Q: The target is a Rieske (2Fe-2S) protein from Phycisphaerae: MAWTSLCELNELNEGEGKYVEIGGFKLALFLHQGAVYTMDNYCPHAGGNLAAGWVHEGCAVCPWHAWPFRLDNGELRDSPGCKVTTYKTRVFKMEGKPELVQAELPMY

The starting antibody Fv, numbered sequentially along each chain, is: VH: EVQLQESGPSLVKPSQTLSLTCSVTGDSSKYNLWSWIRKFPGNKLEYMGYIMDDGGTYYHPSLKSRISITRDTSKNQYYLQLNSVTTEDTATYYCARRALQYWGQGTSVTVSS VL: DIVLTQSPATLSVTPGDSVSLSCRASQSIYEFLHWYQQKSHESPRLLIKYASTLLSGIPSRFSGSGSGTDFTLSINSVETEDFGMYFCQQAKGRLATFGGGTKLEIK

Predicted starting complex, target first:
Amino acid sequence: MAWTSLCELNELNEGEGKYVEIGGFKLALFLHQGAVYTMDNYCPHAGGNLAAGWVHEGCAVCPWHAWPFRLDNGELRDSPGCKVTTYKTRVFKMEGKPELVQAELPMY
Amino acid sequence: EVQLQESGPSLVKPSQTLSLTCSVTGDSSKYNLWSWIRKFPGNKLEYMGYIMDDGGTYYHPSLKSRISITRDTSKNQYYLQLNSVTTEDTATYYCARRALQYWGQGTSVTVSS
Amino acid sequence: DIVLTQSPATLSVTPGDSVSLSCRASQSIYEFLHWYQQKSHESPRLLIKYASTLLSGIPSRFSGSGSGTDFTLSINSVETEDFGMYFCQQAKGRLATFGGGTKLEIK
């Protein structure tokens, strides 16, 4: 597991998703109430693009069939056995530089 | 099998409100998005917006001031209202599931005096 | 807004020809592009999702390629049932947008 820079914080908008592709990972990022969340991009239901979705009631909503996956653990709300993998996420700050969104990703 | 059918007037006068109904059968999914799309003369397609089963909506910015998408869960029907129409709203209107694999047959609407 | 430009506008071919249809995006949309076919008096039919994934029931003579800004729909040995309109659609954004279409017609 290694902290990997995904994007600048200013590229994210509240309640919207952003697609990031890095190191063979295809990720959806969400900004919600000042916190950033990272999960695998493809909805396990029908392969929908979660990054094209939005945040509703603490969930990332897939734009294909409106399946809501909890931002904090990736579980489908109402069906905990169905989930999307999430990654630890942080905002990395260096004085005089843009804030970076980072996630802890498996090596490779 | 999911089936969708649009219904409504084929002719609407300028400045009036266009109202269309999408009737859905064969769908028992807990979560859904239902979309309205239109095809202009000349084959240009425009995504108009959608409604979630909880009532949440999202609209094309150019239509935001004139469009309303609503639903009646007891009838499994989804509605499009487009206010203040002009001849430029003449198009074939489709309802579709957000996954866009299931489209209605389309209904042709002409806006003319 | 993400603009999709399809070319050519019209492609006239003889059954048996192989053809390629182009869709270009105004910004990178990664692999988030869908291809649709619409025959006269029919609803659009999804052929290919995410640039290259062929939908179940679509003939294997259809294929898609590309990523980023340049995408191609290929039809190997066009059949008479293939004539009609072809549209690309971007699926990167919350608001889908469509290309202007390519008409595939008999020569």
């Amino acid at each position: 597991m290694a902290w990997t820079s995904l994007c600048e914080l200013n590229e994210l908008n509240e309640g919207e998703g952003k697609y990031v592709e890095i190191g063979g990972f295809k990720l959806a990022l969400f900004l919600h109430q000042g916190a950033v969340y990272t999960m695998d991009n493809y909805c396990p239901h029908a392969g929908g693009n979660l990054a094209a979705g939005w945040v509703h009631e603490g969930c990332a909503v897939c734009p294909w069939h409106a399946w809501p996956f909890r931002l904090d653990n990736g579980e489908l709300r109402d069906s905990p056995g169905c989930k999307v993998t999430t990654y630890k996420t942080r905002v990395f700050k260096m004085e005089g530089k843009p804030e970076l969104v980072q996630a802890e990703l498996p090596m490779y | 099998e999911v089936q969708l059918q649009e219904s409504g007037p084929s002719l609407v006068k300028p400045s009036q409100t266009l109202s269309l109904t999408c009737s859905v059968t064969g769908d028992s999914s807990k979560y859904n998005l239902w979309s309205w799309i239109r095809k202009f003369p000349g084959n240009k397609l425009e995504y108009m917006g959608y409604i979630m089963d909880d009532g949440g909506t999202y609209y094309h910015p150019s239509l935001k001031s004139r469009i309303s998408i609503t639903r009646d869960t007891s009838k499994n029907q989804y509605y499009l209202q487009l206010n203040s129409v002009t001849t430029e709203d003449t198009a074939t209107y489709y309802c579709a599931r957000r996954a866009l694999q299931y489209w209605g047959q389309g209904t042709s609407v002409t806006v003319s005096s | 807004d993400i603009v999709l430009t399809q070319s050519p506008a019209t492609l006239s071919v003889t059954p048996g020809d192989s053809v390629s249809l182009s869709c270009r995006a105004s910004q990178s949309i990664y692999e988030f592009l869908h291809w649709y076919q619409q025959k006269s008096h029919e609803s659009p039919r999804l052929l290919i999702k995410y640039a290259s994934t062929l939908l179940s029931g679509i003939p294997s003579r259809f294929s898609g390629s590309g990523s980023g800004t340049d995408f191609t729909l290929s039809i190997n040995s066009v059949e008479t049932e293939d004539f009609g309109m072809y549209f690309c659609q971007q699926a990167k954004g919350r608001l889908a947008t469509f290309g202007g279409g390519t008409k595939l017609e008999i020569k």

A: All structures and outcomes here are computational predictions, not measurements.

Q: If we introduce light K92->W and light R94->M, should we expect the binder to improve?

A: No, expect a steep decline. In the baseline, light K92 grazes the target's N49 and A52, and light R94 rests against its W54. The mutant trades both positive charges for hydrophobic groups and has no reliable pose, so neither edit can be singled out.

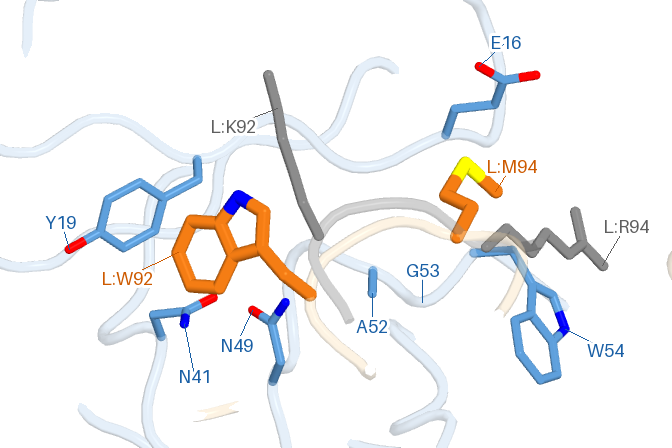
Light K92->W and R94->M near target N49, A52 and W54, with old side chains gray, new ones orange and target residues blue. The close-ups each come from a single predicted structure, whose polar contacts are dashed; a bond that most other predictions lack is treated as absent in the text.

Q: Is a mutant with heavy R97->W and light Y30->L predicted to bind more tightly than the baseline?

A: No, predicted binding is far weaker. Heavy R97 lies against target H65, and light Y30 against target Y19. Added bulk at the first or a lost ring at the second could be responsible, but the mutant's placement is too uncertain to tell.

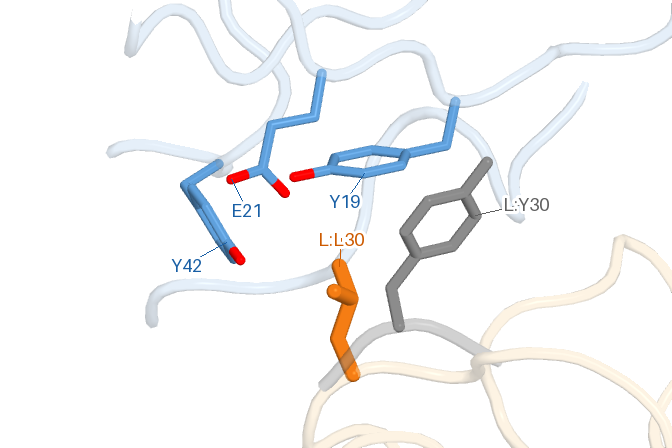
Light Y30->L beside target Y19, E21 and Y42.

Q: Would heavy L33->R with light E31->F be a step backward?

A: Yes, predicted binding worsens greatly, and no dependable complex emerges. Heavy L33 sits against target W54 and A66, a nonpolar spot that may resist a charge. Light E31 forms a salt bridge with target K26 and a hydrogen bond with target Y42, and phenylalanine can make neither.

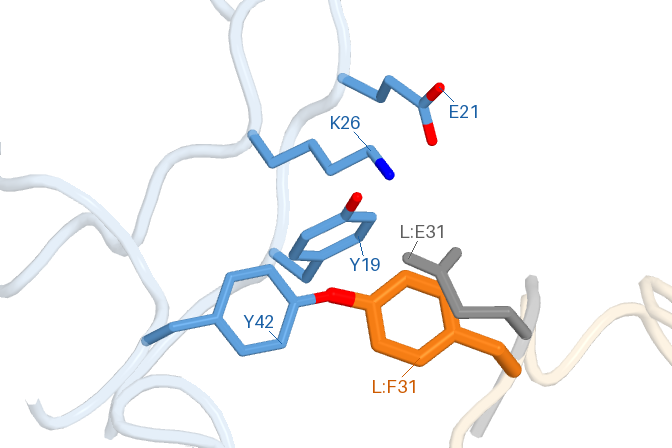
Light E31->F among target Y19, E21, K26 and Y42.

Q: Consider heavy A99->F, light Y30->M and light R94->M. Do they raise, lower or preserve predicted binding?

A: They lower it sharply. The original residues meet target W64, Y19 and W54, respectively. Phenylalanine may overfill the space alanine occupies, but with simultaneous edits and no trustworthy pose, that is a guess.

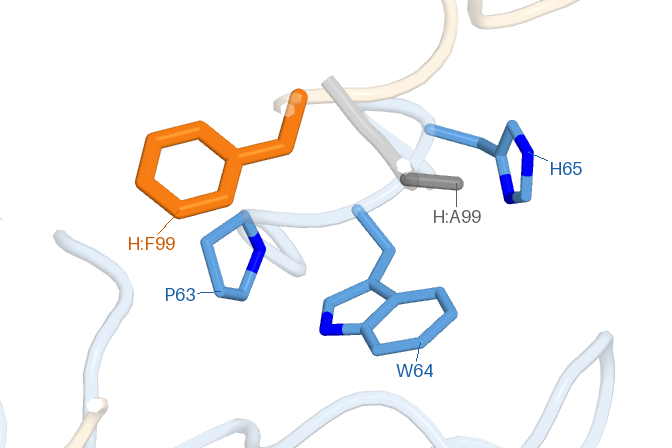
Heavy A99->F near target P63, W64 and H65, with the mutant laid onto the baseline's pose.

Q: If we introduce heavy Y50->W, should we expect an improvement?

A: No, expect no meaningful change. Either ring leans on target W54, so this spot seems to accept both aromatics. New contacts elsewhere, including heavy R98 with target P63, bring no clear benefit. The baseline keeps tyrosine.

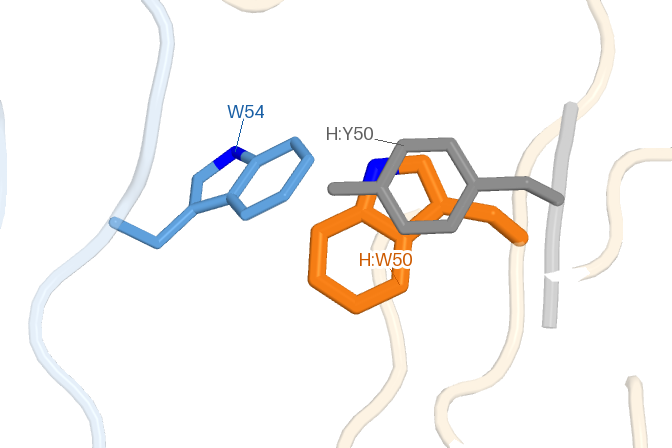
Heavy Y50->W beside target W54.

Q: Does light E31->D give tighter predicted binding than the baseline?

A: No, it is predicted to be weaker. Aspartate keeps the charge but is one carbon shorter. It loses the salt bridge to target K26 and only brushes target Y42, while light Y50 loses its hydrogen bond to target W64. Reach appears to matter, even though glutamate sits near the target's like-charged E21.

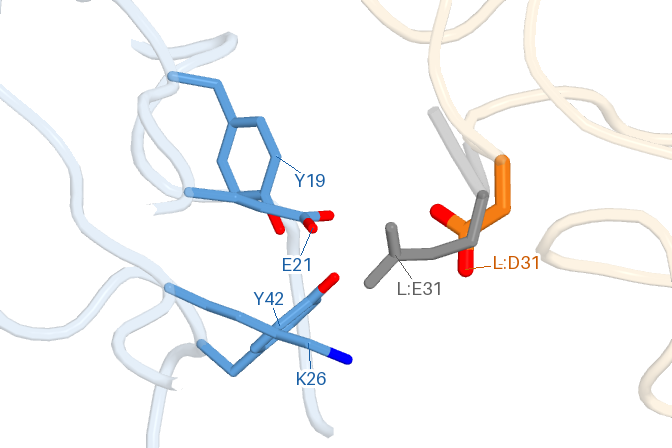
Light E31->D among target Y19, E21, K26 and Y42.

Q: Would light Y30->L, F32->W and R94->K together be a step backward?

A: Yes, a large one in the prediction. Light F32 nestles among target Y19, Y42 and N49, where tryptophan may be too big. The other edits remove a ring beside target Y19 and alter the side chain on target W54. Without a credible pose, their effects cannot be separated.

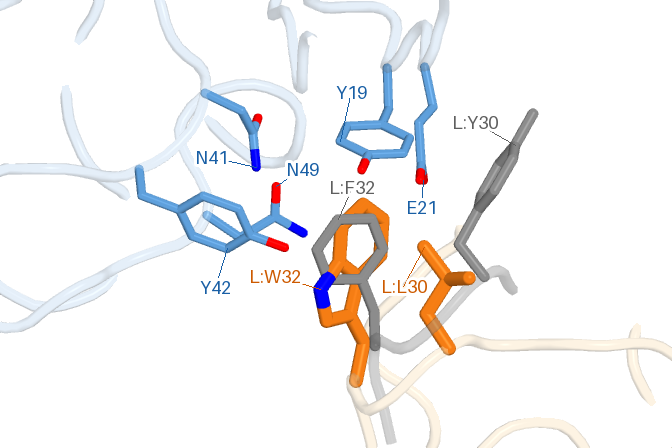
Light F32->W and Y30->L near target Y19, Y42 and N49.

Q: Consider heavy Y31->R, L33->V and M52->F. What happens to predicted binding?

A: It rises, and this mutant becomes the baseline. Heavy R31 keeps tyrosine's contact with target W67 and P68, gives up A66, and replaces a hydrogen bond to D78 with a salt bridge. The smaller heavy V33 leaves target W54 and meets the stretch from P63 to A66. Heavy F52 brings a ring to target W54, where methionine lay. Each is a plausible help, but none is tested alone.

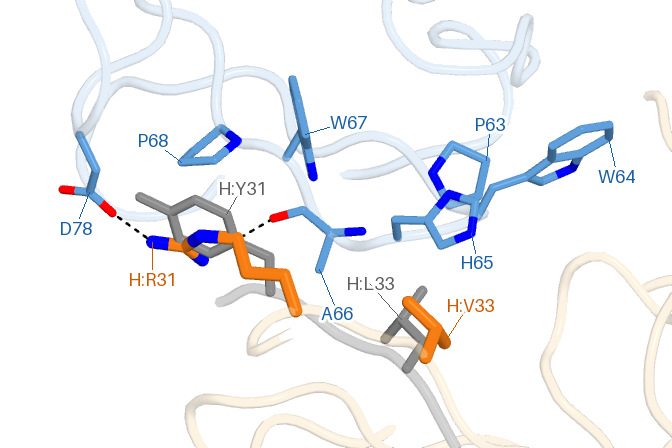
Heavy Y31->R and L33->V along target P63 to P68 and D78.

Q: If we introduce light F32->I, should we expect an improvement?

A: No, expect a large decline. Isoleucine still touches target Y19 and N49 but loses Y42. A flat ring probably spans this aromatic patch better than a short, branched side chain.

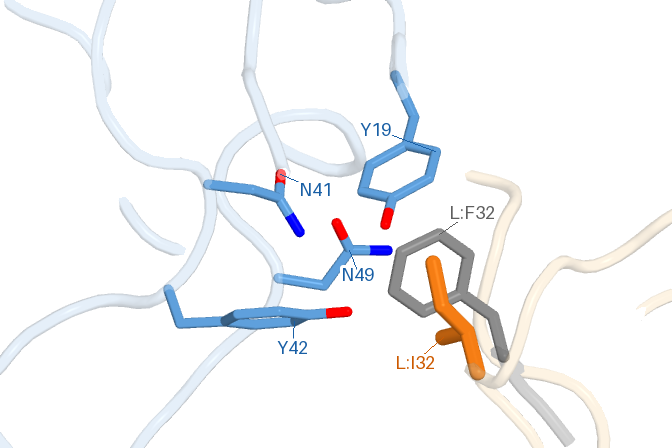
Light F32->I among target Y19, N41, Y42 and N49.

Q: Is a mutant with heavy A99->P and Q101->E predicted to bind more tightly?

A: Yes, and both edits carry forward. Proline sits against target W64 as alanine does, and heavy position 101 makes no lasting target contact either way. Next door, heavy R98 gains a hydrogen bond to the backbone of target P63 and settles against W64, though some contacts elsewhere go, including light R94's salt bridge to target E16. Proline may stiffen the loop helpfully, but the glutamate could also contribute.

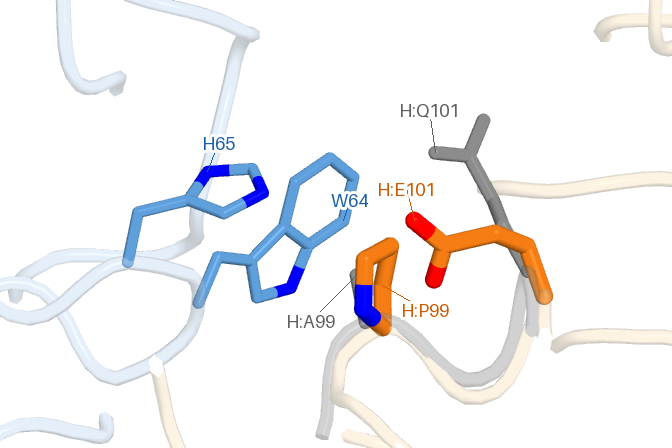
Heavy A99->P and Q101->E with target W64 and H65.

Q: Would heavy F52->Y be a step backward?

A: No, it is a predicted step forward and joins the baseline. The ring stays against target W54 and A66, and tyrosine adds a hydrogen bond to W54. Since only a hydroxyl is added, that bond is the likely reason.

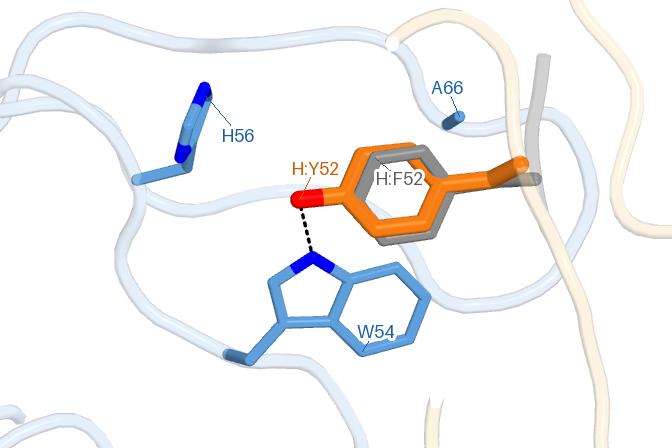
Heavy F52->Y beside target W54, H56 and A66.

Q: Consider heavy V33->L with D54->S. Do they raise, lower or preserve predicted binding?

A: They lower it. Leucine adds target W54 and P63 to valine's contacts with H65 and A66, yet heavy Y52 loses its hydrogen bond to W54. Serine gives up aspartate's faint contact with target H56. Leucine may crowd the tyrosine, although the serine cannot be cleared. More contact is not necessarily better.

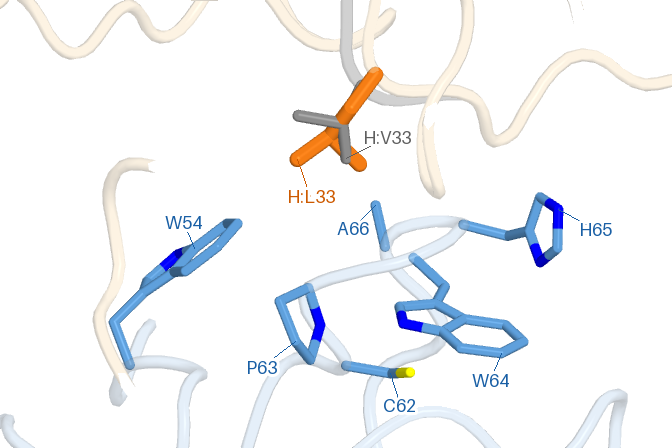
Heavy V33->L near target W54 and P63 to A66.

Q: If we introduce heavy R98->G, heavy P99->G and light Y50->R, should we expect an improvement?

A: No, expect a severe decline. The glycines hardly reach target W64, the hydrogen bond to target P63 goes, and the loop probably loosens. Light R50 retains target Y42 but loses tyrosine's contact with W64 and its hydrogen bonds to the backbone of G47 and N49. Gains elsewhere do not compensate, and any of these edits could be costly.

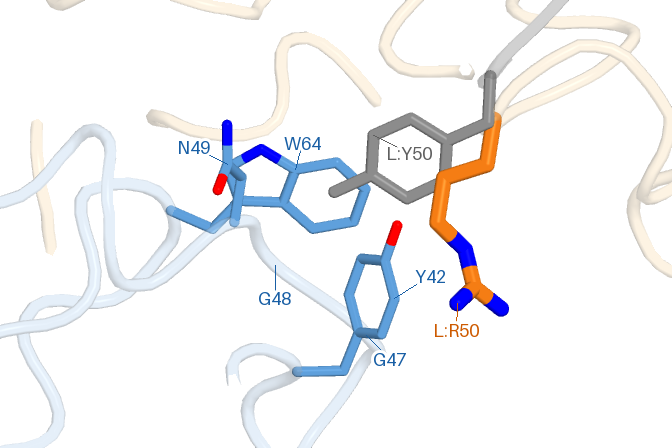
Light Y50->R among target Y42, G47, N49 and W64.

Q: Does heavy R98->Y with light E31->V give tighter predicted binding?

A: No, far weaker, with no convincing pose. The edits remove the arginine that bonds to target P63 and the glutamate that bonds to target K26 and Y42. The aspartate mutant already suggests that light E31 matters, but the share due to heavy Y98 is unknown.

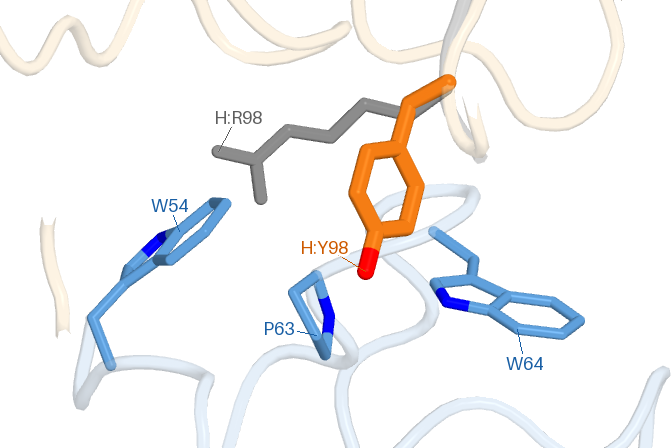
Heavy R98->Y near target W54, P63 and W64, with the mutant laid onto the baseline's pose.

Q: Would heavy P99->M with light F32->L be a step backward?

A: Yes, predicted binding drops a long way. Methionine still touches target W64, but heavy R98 loses its bond to the backbone of target P63, which fits the idea that proline holds the loop in shape. Light L32 keeps target Y19 and Y42 but loses N49. As with isoleucine, the missing ring may hurt, though here the edits are confounded.

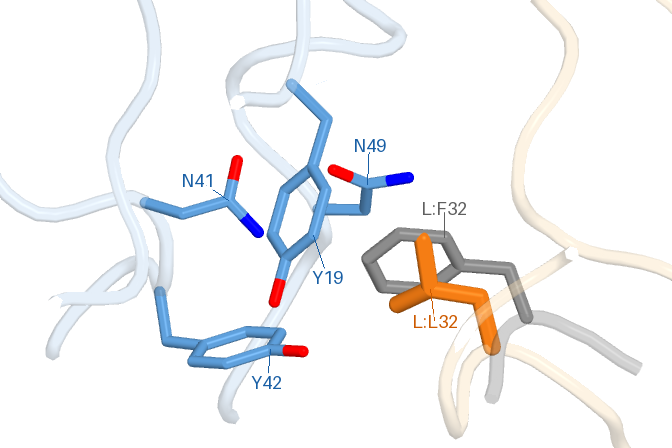
Light F32->L among target Y19, N41, Y42 and N49.

Q: Which design is best overall?

A: The one carrying heavy Y31->R, L33->V, M52->Y, A99->P and Q101->E, with the light chain unchanged. It has a confidently modelled interface and is predicted to bind far better than the start: VH: EVQLQESGPSLVKPSQTLSLTCSVTGDSSKRNVWSWIRKFPGNKLEYMGYIYDDGGTYYHPSLKSRISITRDTSKNQYYLQLNSVTTEDTATYYCARRPLEYWGQGTSVTVSS VL: DIVLTQSPATLSVTPGDSVSLSCRASQSIYEFLHWYQQKSHESPRLLIKYASTLLSGIPSRFSGSGSGTDFTLSINSVETEDFGMYFCQQAKGRLATFGGGTKLEIK

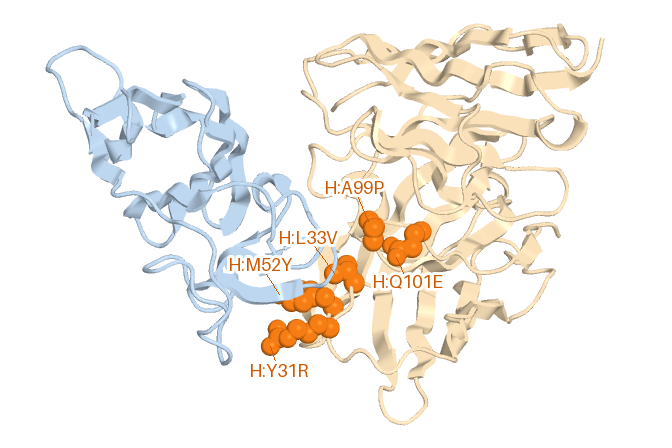
The whole final complex, with the target pale blue, the binder pale orange and side chains that differ from the start as orange spheres.

Q: What does this target want from a binder?

A: The predictions favor aromatics around target W54: tyrosine or tryptophan at heavy 50, and tyrosine at heavy 52 for its hydrogen bond. Light R94 also rests there.

Along target P63 to P68, they favor compact heavy V33 and P99, with heavy R31 and R98 bonding to the target's backbone, though the evidence comes from combined edits. In the final model, heavy R31 bonds to target A66 and lies near the like-charged R77, so its earlier salt bridge to D78 should not be relied on.

Around target Y19, Y42 and N49, they favor keeping the rings of light Y30, F32 and Y50, with the clearest evidence for F32, and a glutamate at light 31 long enough to reach target K26. Avoid shortening that acid or swapping light F32 for a branched side chain, and be wary of glycine or extra bulk at heavy 98 and 99.